Scientist: How does a small helical binder cover exposed hydrophobic side chains while accommodating the charges around them? That is the problem on this target, DNA polymerase III subunit psi from Betaproteobacteria.

The target sequence: MHIDERSRYLKEMGITEWSVRSTANDSKPTASPTAESQHAIPNQEPKVYWLFYGQAPGGDQERLFQNMILALGLLPKEWEWRSPTNTQTPNTHLPCVAFAFGEQAAQVLSGEQEPLTQLRDVVLEIAGQDIPLIASFDLAHCLNRPKDKALVWQDLLLARSVLQSL

The starting minibinder: RRRIRLKGYDYLKEIFKFLIELDDDESIEEIFEKLFKKLMEEFENGELTPEEFEMVRSFFAETIKAYNIWFNDEEEEEEEN

Folding the sequences together gives this model.
Amino acid sequence: MHIDERSRYLKEMGITEWSVRSTANDSKPTASPTAESQHAIPNQEPKVYWLFYGQAPGGDQERLFQNMILALGLLPKEWEWRSPTNTQTPNTHLPCVAFAFGEQAAQVLSGEQEPLTQLRDVVLEIAGQDIPLIASFDLAHCLNRPKDKALVWQDLLLARSVLQSL
Amino acid sequence: RRRIRLKGYDYLKEIFKFLIELDDDESIEEIFEKLFKKLMEEFENGELTPEEFEMVRSFFAETIKAYNIWFNDEEEEEEEN
Repeated sequence: MHIDERSRYLKEMGITEWSVRSTANDSKPTASPTAESQHAIPNQEPKVYWLFYGQAPGGDQERLFQNMILALGLLPKEWEWRSPTNTQTPNTHLPCVAFAFGEQAAQVLSGEQEPLTQLRDVVLEIAGQDIPLIASFDLAHCLNRPKDKALVWQDLLLARSVLQSL
Repeated sequence: RRRIRLKGYDYLKEIFKFLIELDDDESIEEIFEKLFKKLMEEFENGELTPEEFEMVRSFFAETIKAYNIWFNDEEEEEEEN
């Protein structure tokens, strides 16, 4: 592939979308029907299953978690929240990924004693199960340090990549 | 401990390192623009296969879609609340 040709192709595929979304008023999407019409998207059958492990969220943490679900585009049937001590095998045949909120949850689930900085950026496994596990910061951390939401997003994308290679 | 080499994850990790270094005063749009330019440079230099490039590009697209939901939580929170 010729480098100049590849560069032009890549710009046509990506750059315009970035500019439009980033400025919010660069295009005039008259587009959207009313919000309820967009929310009335036909339900798709679940294709993946996420296991979120951590202390039960409340208040602002719960809102942040709901935003995480919305940002990932997960259907209600595609995820569940669990206590880190829950050892039940998930009741699904779908490809699964586990996501641990915080150091303690990650240590309990993986059986590793290392600090979070050593548990992030790798694919772990729930001890005694064939379920890949991604460790990240907890929701309280994100509320205290909003900049670290970018690191959590990176961890969520890693978890999604794991699901895609199953 | 299990280690899995995933399509594009190593590259995504390098790109997010760049994001962390620029997290002071830049807008998320400026950060994504710089990350996309870095991705283009790596692809043009032959550091990425077309499959790896497409996977990282799709991750950028997903992150842009998530911008107002995950990264901009004050305006969205008020409407949700």

Colleague: Every structure and every change in binding here comes from computation, not measurement.

Scientist: Take I28L+E77L, at binder positions with no steady target contact. Is this variant predicted to bind less well than the starting design?

Colleague: No, comparable binding is predicted. Neither leucine engages the target, which probably explains it. The starting design remains the running best.

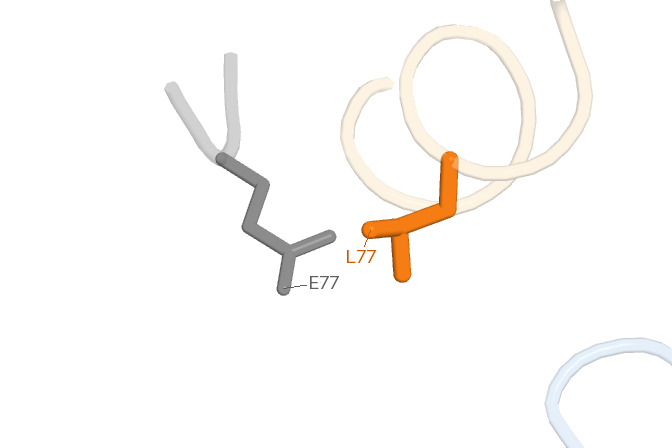
E77L, with no target residue near enough to draw; close-ups show old side chains in gray, new ones in orange and target residues in blue. Each close-up shows one of several predicted models, with close polar atoms joined by dashes; a bond that most other predictions lack is treated as absent in the text.

Scientist: In F32Y+E62D+W70E, binder F32 has no steady contact, E62 pairs with target R160, and W70 nestles among target L64, M68, K149, V152 and W153. How does predicted affinity change?

Colleague: It falls, and the variant cannot be placed reliably. A carboxylate in that largely hydrophobic pocket is a likely cost, though the other substitutions may contribute.

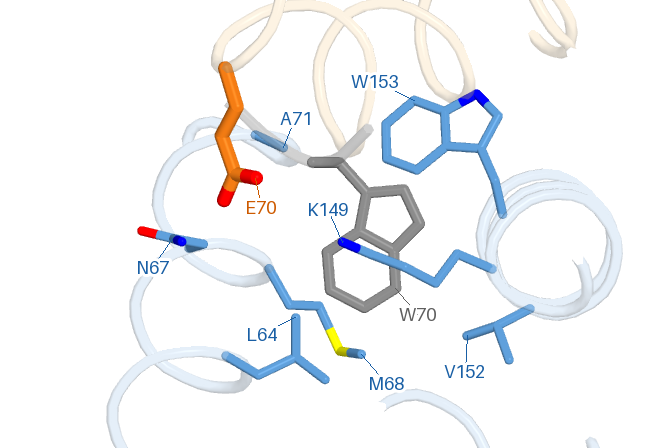
W70E laid onto the earlier pose, near target L64, M68, K149 and W153.

Scientist: What would you expect from Y9E+F53E+E54W+T63V? Binder Y9 hydrogen-bonds to target D121 and touches L158, T63 hydrogen-bonds to target W153, and the others lack steady contacts.

Colleague: Weaker binding is predicted, with an uncertain pose. Glutamate would face the like charge of target D121, and valine lacks threonine's hydroxyl; either could matter.

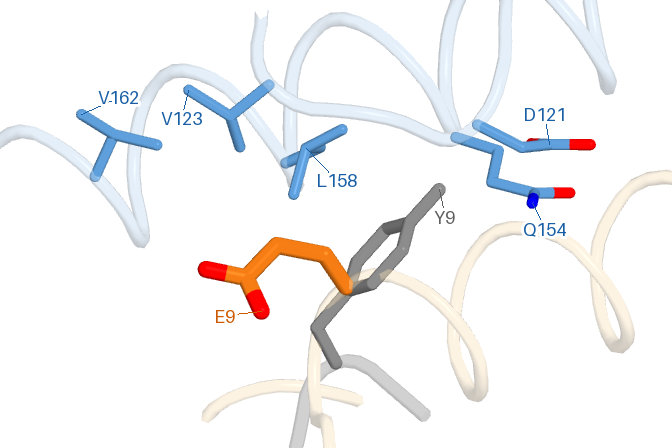
Y9E laid onto the earlier pose, near target D121, Q154 and L158.

Scientist: Consider K13R+F16D+L19A+E62Q. Binder K13 touches target D121, F16 covers target A150, W153 and Q154, L19 has no steady partner, and E62 pairs with target R160. Is predicted binding favoured or disfavoured?

Colleague: Disfavoured, and no dependable pose emerges. Burying aspartate where a ring lay is my main suspect, but nothing isolates it.

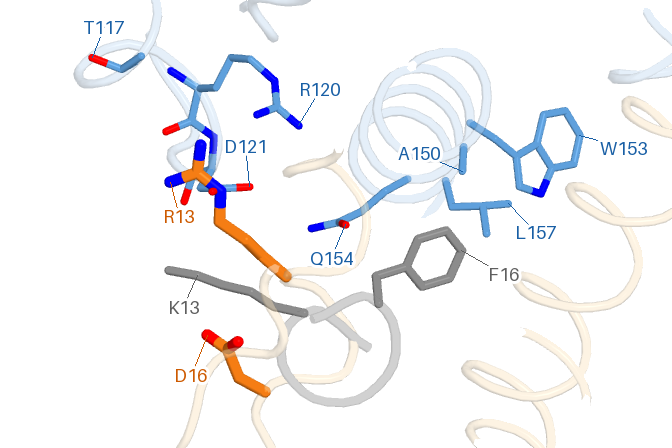
F16D and K13R laid onto the earlier pose, near target D121, A150, W153 and Q154.

Scientist: I4M+F16I+F43K+A61K replaces that same ring, along with binder I4, which touches target V123, and two residues without steady contacts. Is it expected to bind less well than the running best?

Colleague: No, better binding is predicted, and this becomes the running best. The pose shifts: binder M4 reaches target L158, I16 keeps target A150 and Q154, and K61 grazes target M13, G14 and I15. Binder R2 also gains a backbone hydrogen bond with target V123. The nonpolar replacements may fit better, though the credit is shared.

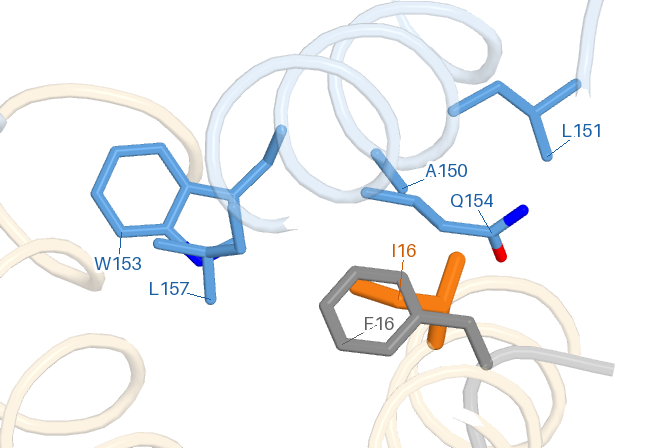
F16I beside target A150, L151, W153 and Q154.

Scientist: Now R3K+Y9E+F32K+A66E. Binder R3 brushes target D121 and V122, Y9 holds target D121 and L158, F32 now meets target W18, and A66 lies against target W153. What happens to predicted affinity?

Colleague: It falls sharply, leaving the pose unresolved. Charged groups replace side chains resting on hydrophobic surface, and the penalties for shedding their water may add up.

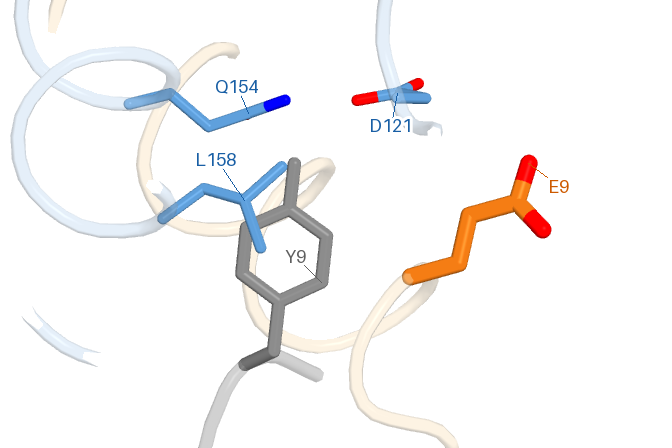
Y9E laid onto the earlier pose, near target D121, Q154 and L158.

Scientist: Binder R1 pairs with target E112 and E114, E29 touches target W18, and E62 pairs with target R160. What would you expect from R1N+E29W+E62Y?

Colleague: Expect roughly unchanged binding, so the running best stays. In a shifted pose, binder N1 loses contact, W29 meets target R6 and L10, and Y62 lies against target W153, L157 and R160 while hydrogen-bonding to the L72 backbone. The new packing may offset the lost salt bridges.

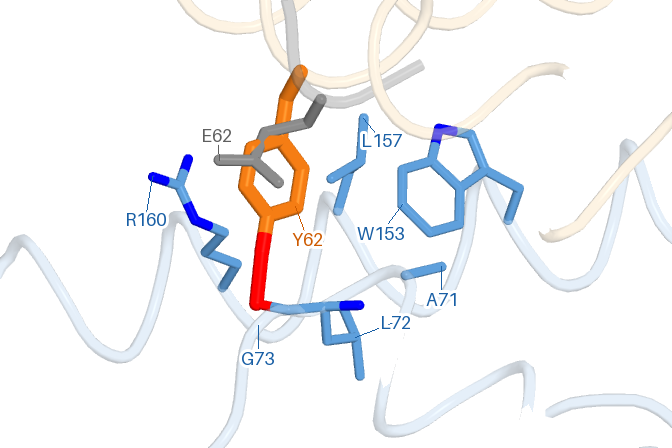
E62Y beside target L72, W153, L157 and R160.

Scientist: E29R+E62R+Y67M again alters the binder's contacts with target W18 and R160; binder Y67 has no steady partner. Does the prediction favour it?

Colleague: It disfavours it, and offers no trustworthy pose. Binder R62 would confront target R160, so repulsion is plausible, though unconfirmed.

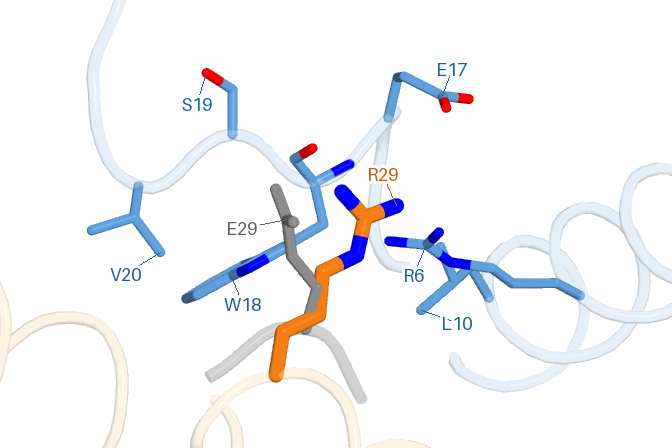
E29R laid onto the earlier pose, near target R6, L10 and W18.

Scientist: For R1N+K61G+F71N, binder R1 has its salt bridges, K61 skims target M13, G14 and I15, and F71 covers target A150 and W153. Is this variant predicted to bind less well than the running best?

Colleague: Yes, weaker binding is predicted. Binder N1 keeps target V122 without the salt bridges, G61 grazes target W18, and N71 disengages. Binder W70 also loses target L64 and a hydrogen bond to K149. Since R1N appeared in a comparable variant, I suspect the lost ring, or glycine loosening its helix.

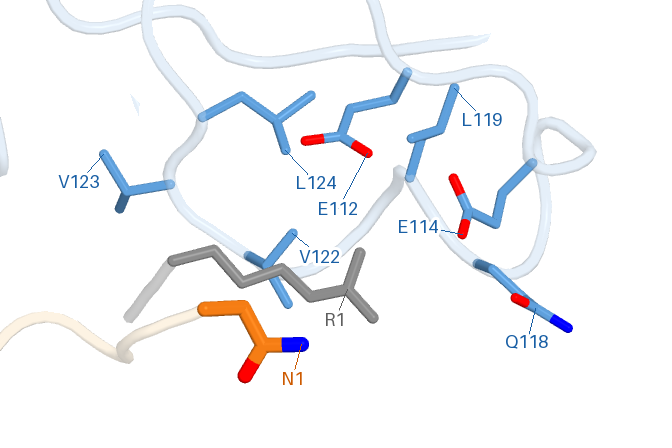
R1N near target E112, E114, V122 and L124.

Scientist: Binder R2 makes its backbone hydrogen bond with target V123, and A66 sits against target W153. Describe the change in predicted affinity from R2K+A66M.

Colleague: Predicted affinity falls, and the placement is unreliable. Lysine could make the same backbone bond, so crowding at binder position 66 seems likelier. That would fit the A66E variant too.

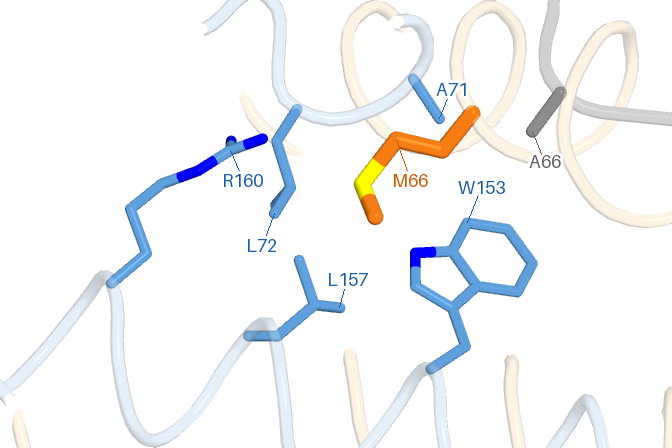
A66M near target A71, L72, W153 and L157.

Scientist: What would you expect from R1S+K65R? Besides its salt bridges, binder R1 touches target V122 and L124; K65 has no steady contact.

Colleague: Stronger binding is expected; this is the new running best. Binder S1 only brushes target V123 and L124, while R65 hydrogen-bonds to the target A71 backbone, despite the like charge of R160 nearby. Binder T63 regains target W153. These contacts may help, and the terminal salt bridges look dispensable.

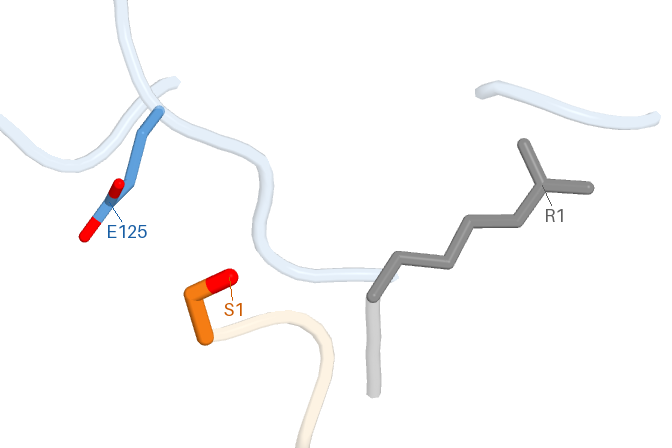
R1S, with the old binder laid onto the new pose, near target E125.

Scientist: Next is I20Q+W70F+F71I. Binder I20 touches target A150 and L151, with a backbone hydrogen bond to K147. Binder W70 fills the pocket around target M68, and F71 covers target A150 and W153. Is predicted binding favoured or disfavoured?

Colleague: Favoured, and all three are carried forward. The pose shifts, and binder Q20 hydrogen-bonds to target D148 and the K147 backbone while retaining L151. Binder F70 occupies the pocket, adding target A71 but losing V152, and I71 keeps target A150 and W153. Plausibly the amide suits the polar rim while smaller hydrophobes suffice inside.

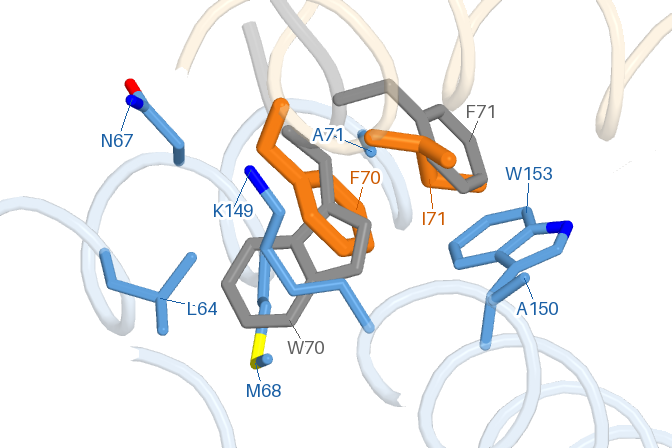
W70F and F71I beside target L64, M68, K149, A150 and W153.

Scientist: In R3I+R5P+Y11A, binder R3 only skims target V123, and the others lack steady contacts. Is the variant expected to bind less well than the running best?

Colleague: No, comparable binding is predicted, and none of these substitutions is kept. Binder I3 makes a backbone hydrogen bond with target V123, P5 grazes target D121 and L158, and A11 stays clear. Little new side-chain packing forms, which may be why.

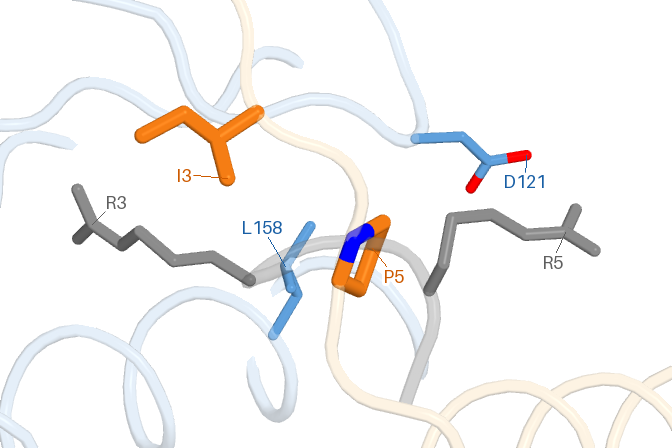
R3I and R5P, with the old binder laid onto the new pose, near target D121 and L158.

Scientist: How does predicted affinity respond to Q20N+M40R+K61T? Binder Q20 engages target K147, D148 and L151, while M40 and K61 currently have no steady partners.

Colleague: It falls. Binder N20 merely brushes target A150, and R40 and T61 make no steady contact. As the pose shifts, binder I16 loses target A150 and L151, and binder F36 loses target Y9. Asparagine may be too short for glutamine's hydrogen bonds.

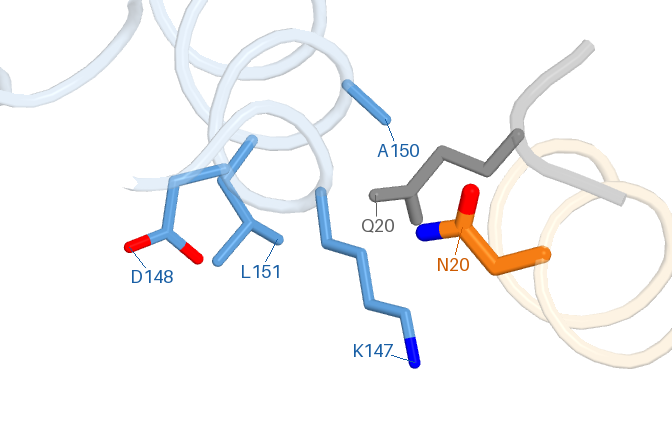
Q20N near target K147, D148, A150 and L151.

Scientist: And what would you expect from R3I+E29K+E75A? Binder R3 skims target V123, E29 rests on target W18, and E75 grazes target P146.

Colleague: Stronger binding is expected, making this the running best. In a shifted pose, binder I3 lies against target S161 and V162, K29 keeps target W18, and A75 has no steady contact. Binder R65 loses its bond to target A71. The isoleucine packing may help, but R3I also appeared in a comparable variant, so the contacts don't settle the cause.

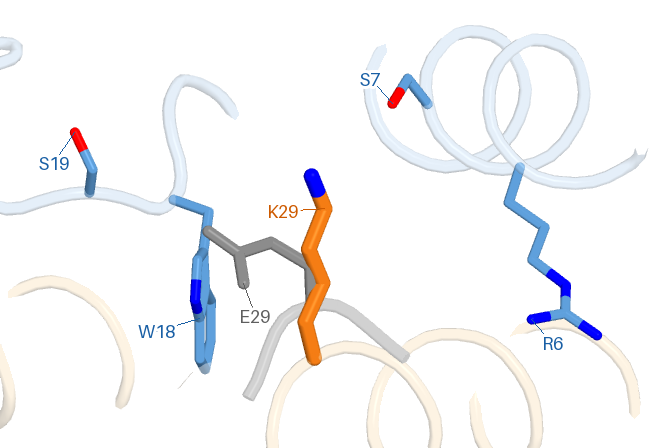
E29K near target R6, S7, W18 and S19.

Scientist: Which design is best overall, and what does this target want?

Colleague: That last variant, predicted to bind far better than the start, with a confidently modelled interface.

Its sequence: SRIMRLKGYDYLKEIIKFLQELDDDESIKEIFEKLFKKLMEEKENGELTPEEFEMVRSFFKETIRAYNIFINDEAEEEEEN

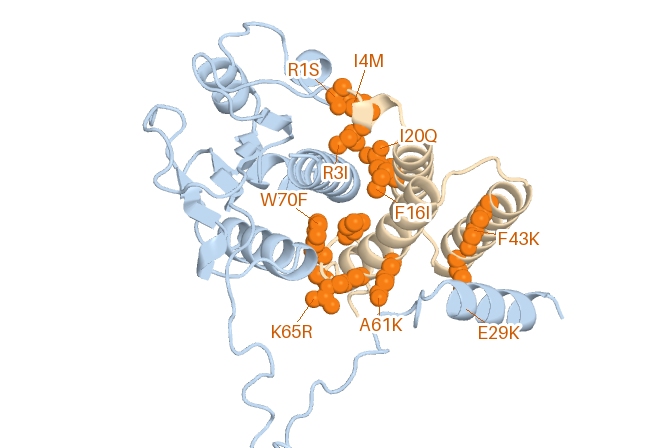
The final complex, with the target pale blue, the binder pale orange and side chains that differ from the start as orange spheres.

Colleague: The predictions favour a hydrophobic centre along the target helix bearing W153, L157 and L158. On the binder, that means nonpolar side chains at 3, 4, 16 and 71, a small one at 66, and an aromatic at 70 for the pocket by target M68. Binder F32, F36 and M40 cover another patch, around target Y9, M13 and W18.

At the rim, they favour polar groups with enough reach: binder Y9 and K13 for target D121, Q20 for target K147 and D148, and glutamate, or perhaps tyrosine, at 62 for target R160. They argue against charges at binder 16, 32, 66 or 70, glutamate at 9, bulk at 66 and arginine at 62. Because substitutions always came in groups, each of these preferences remains an inference.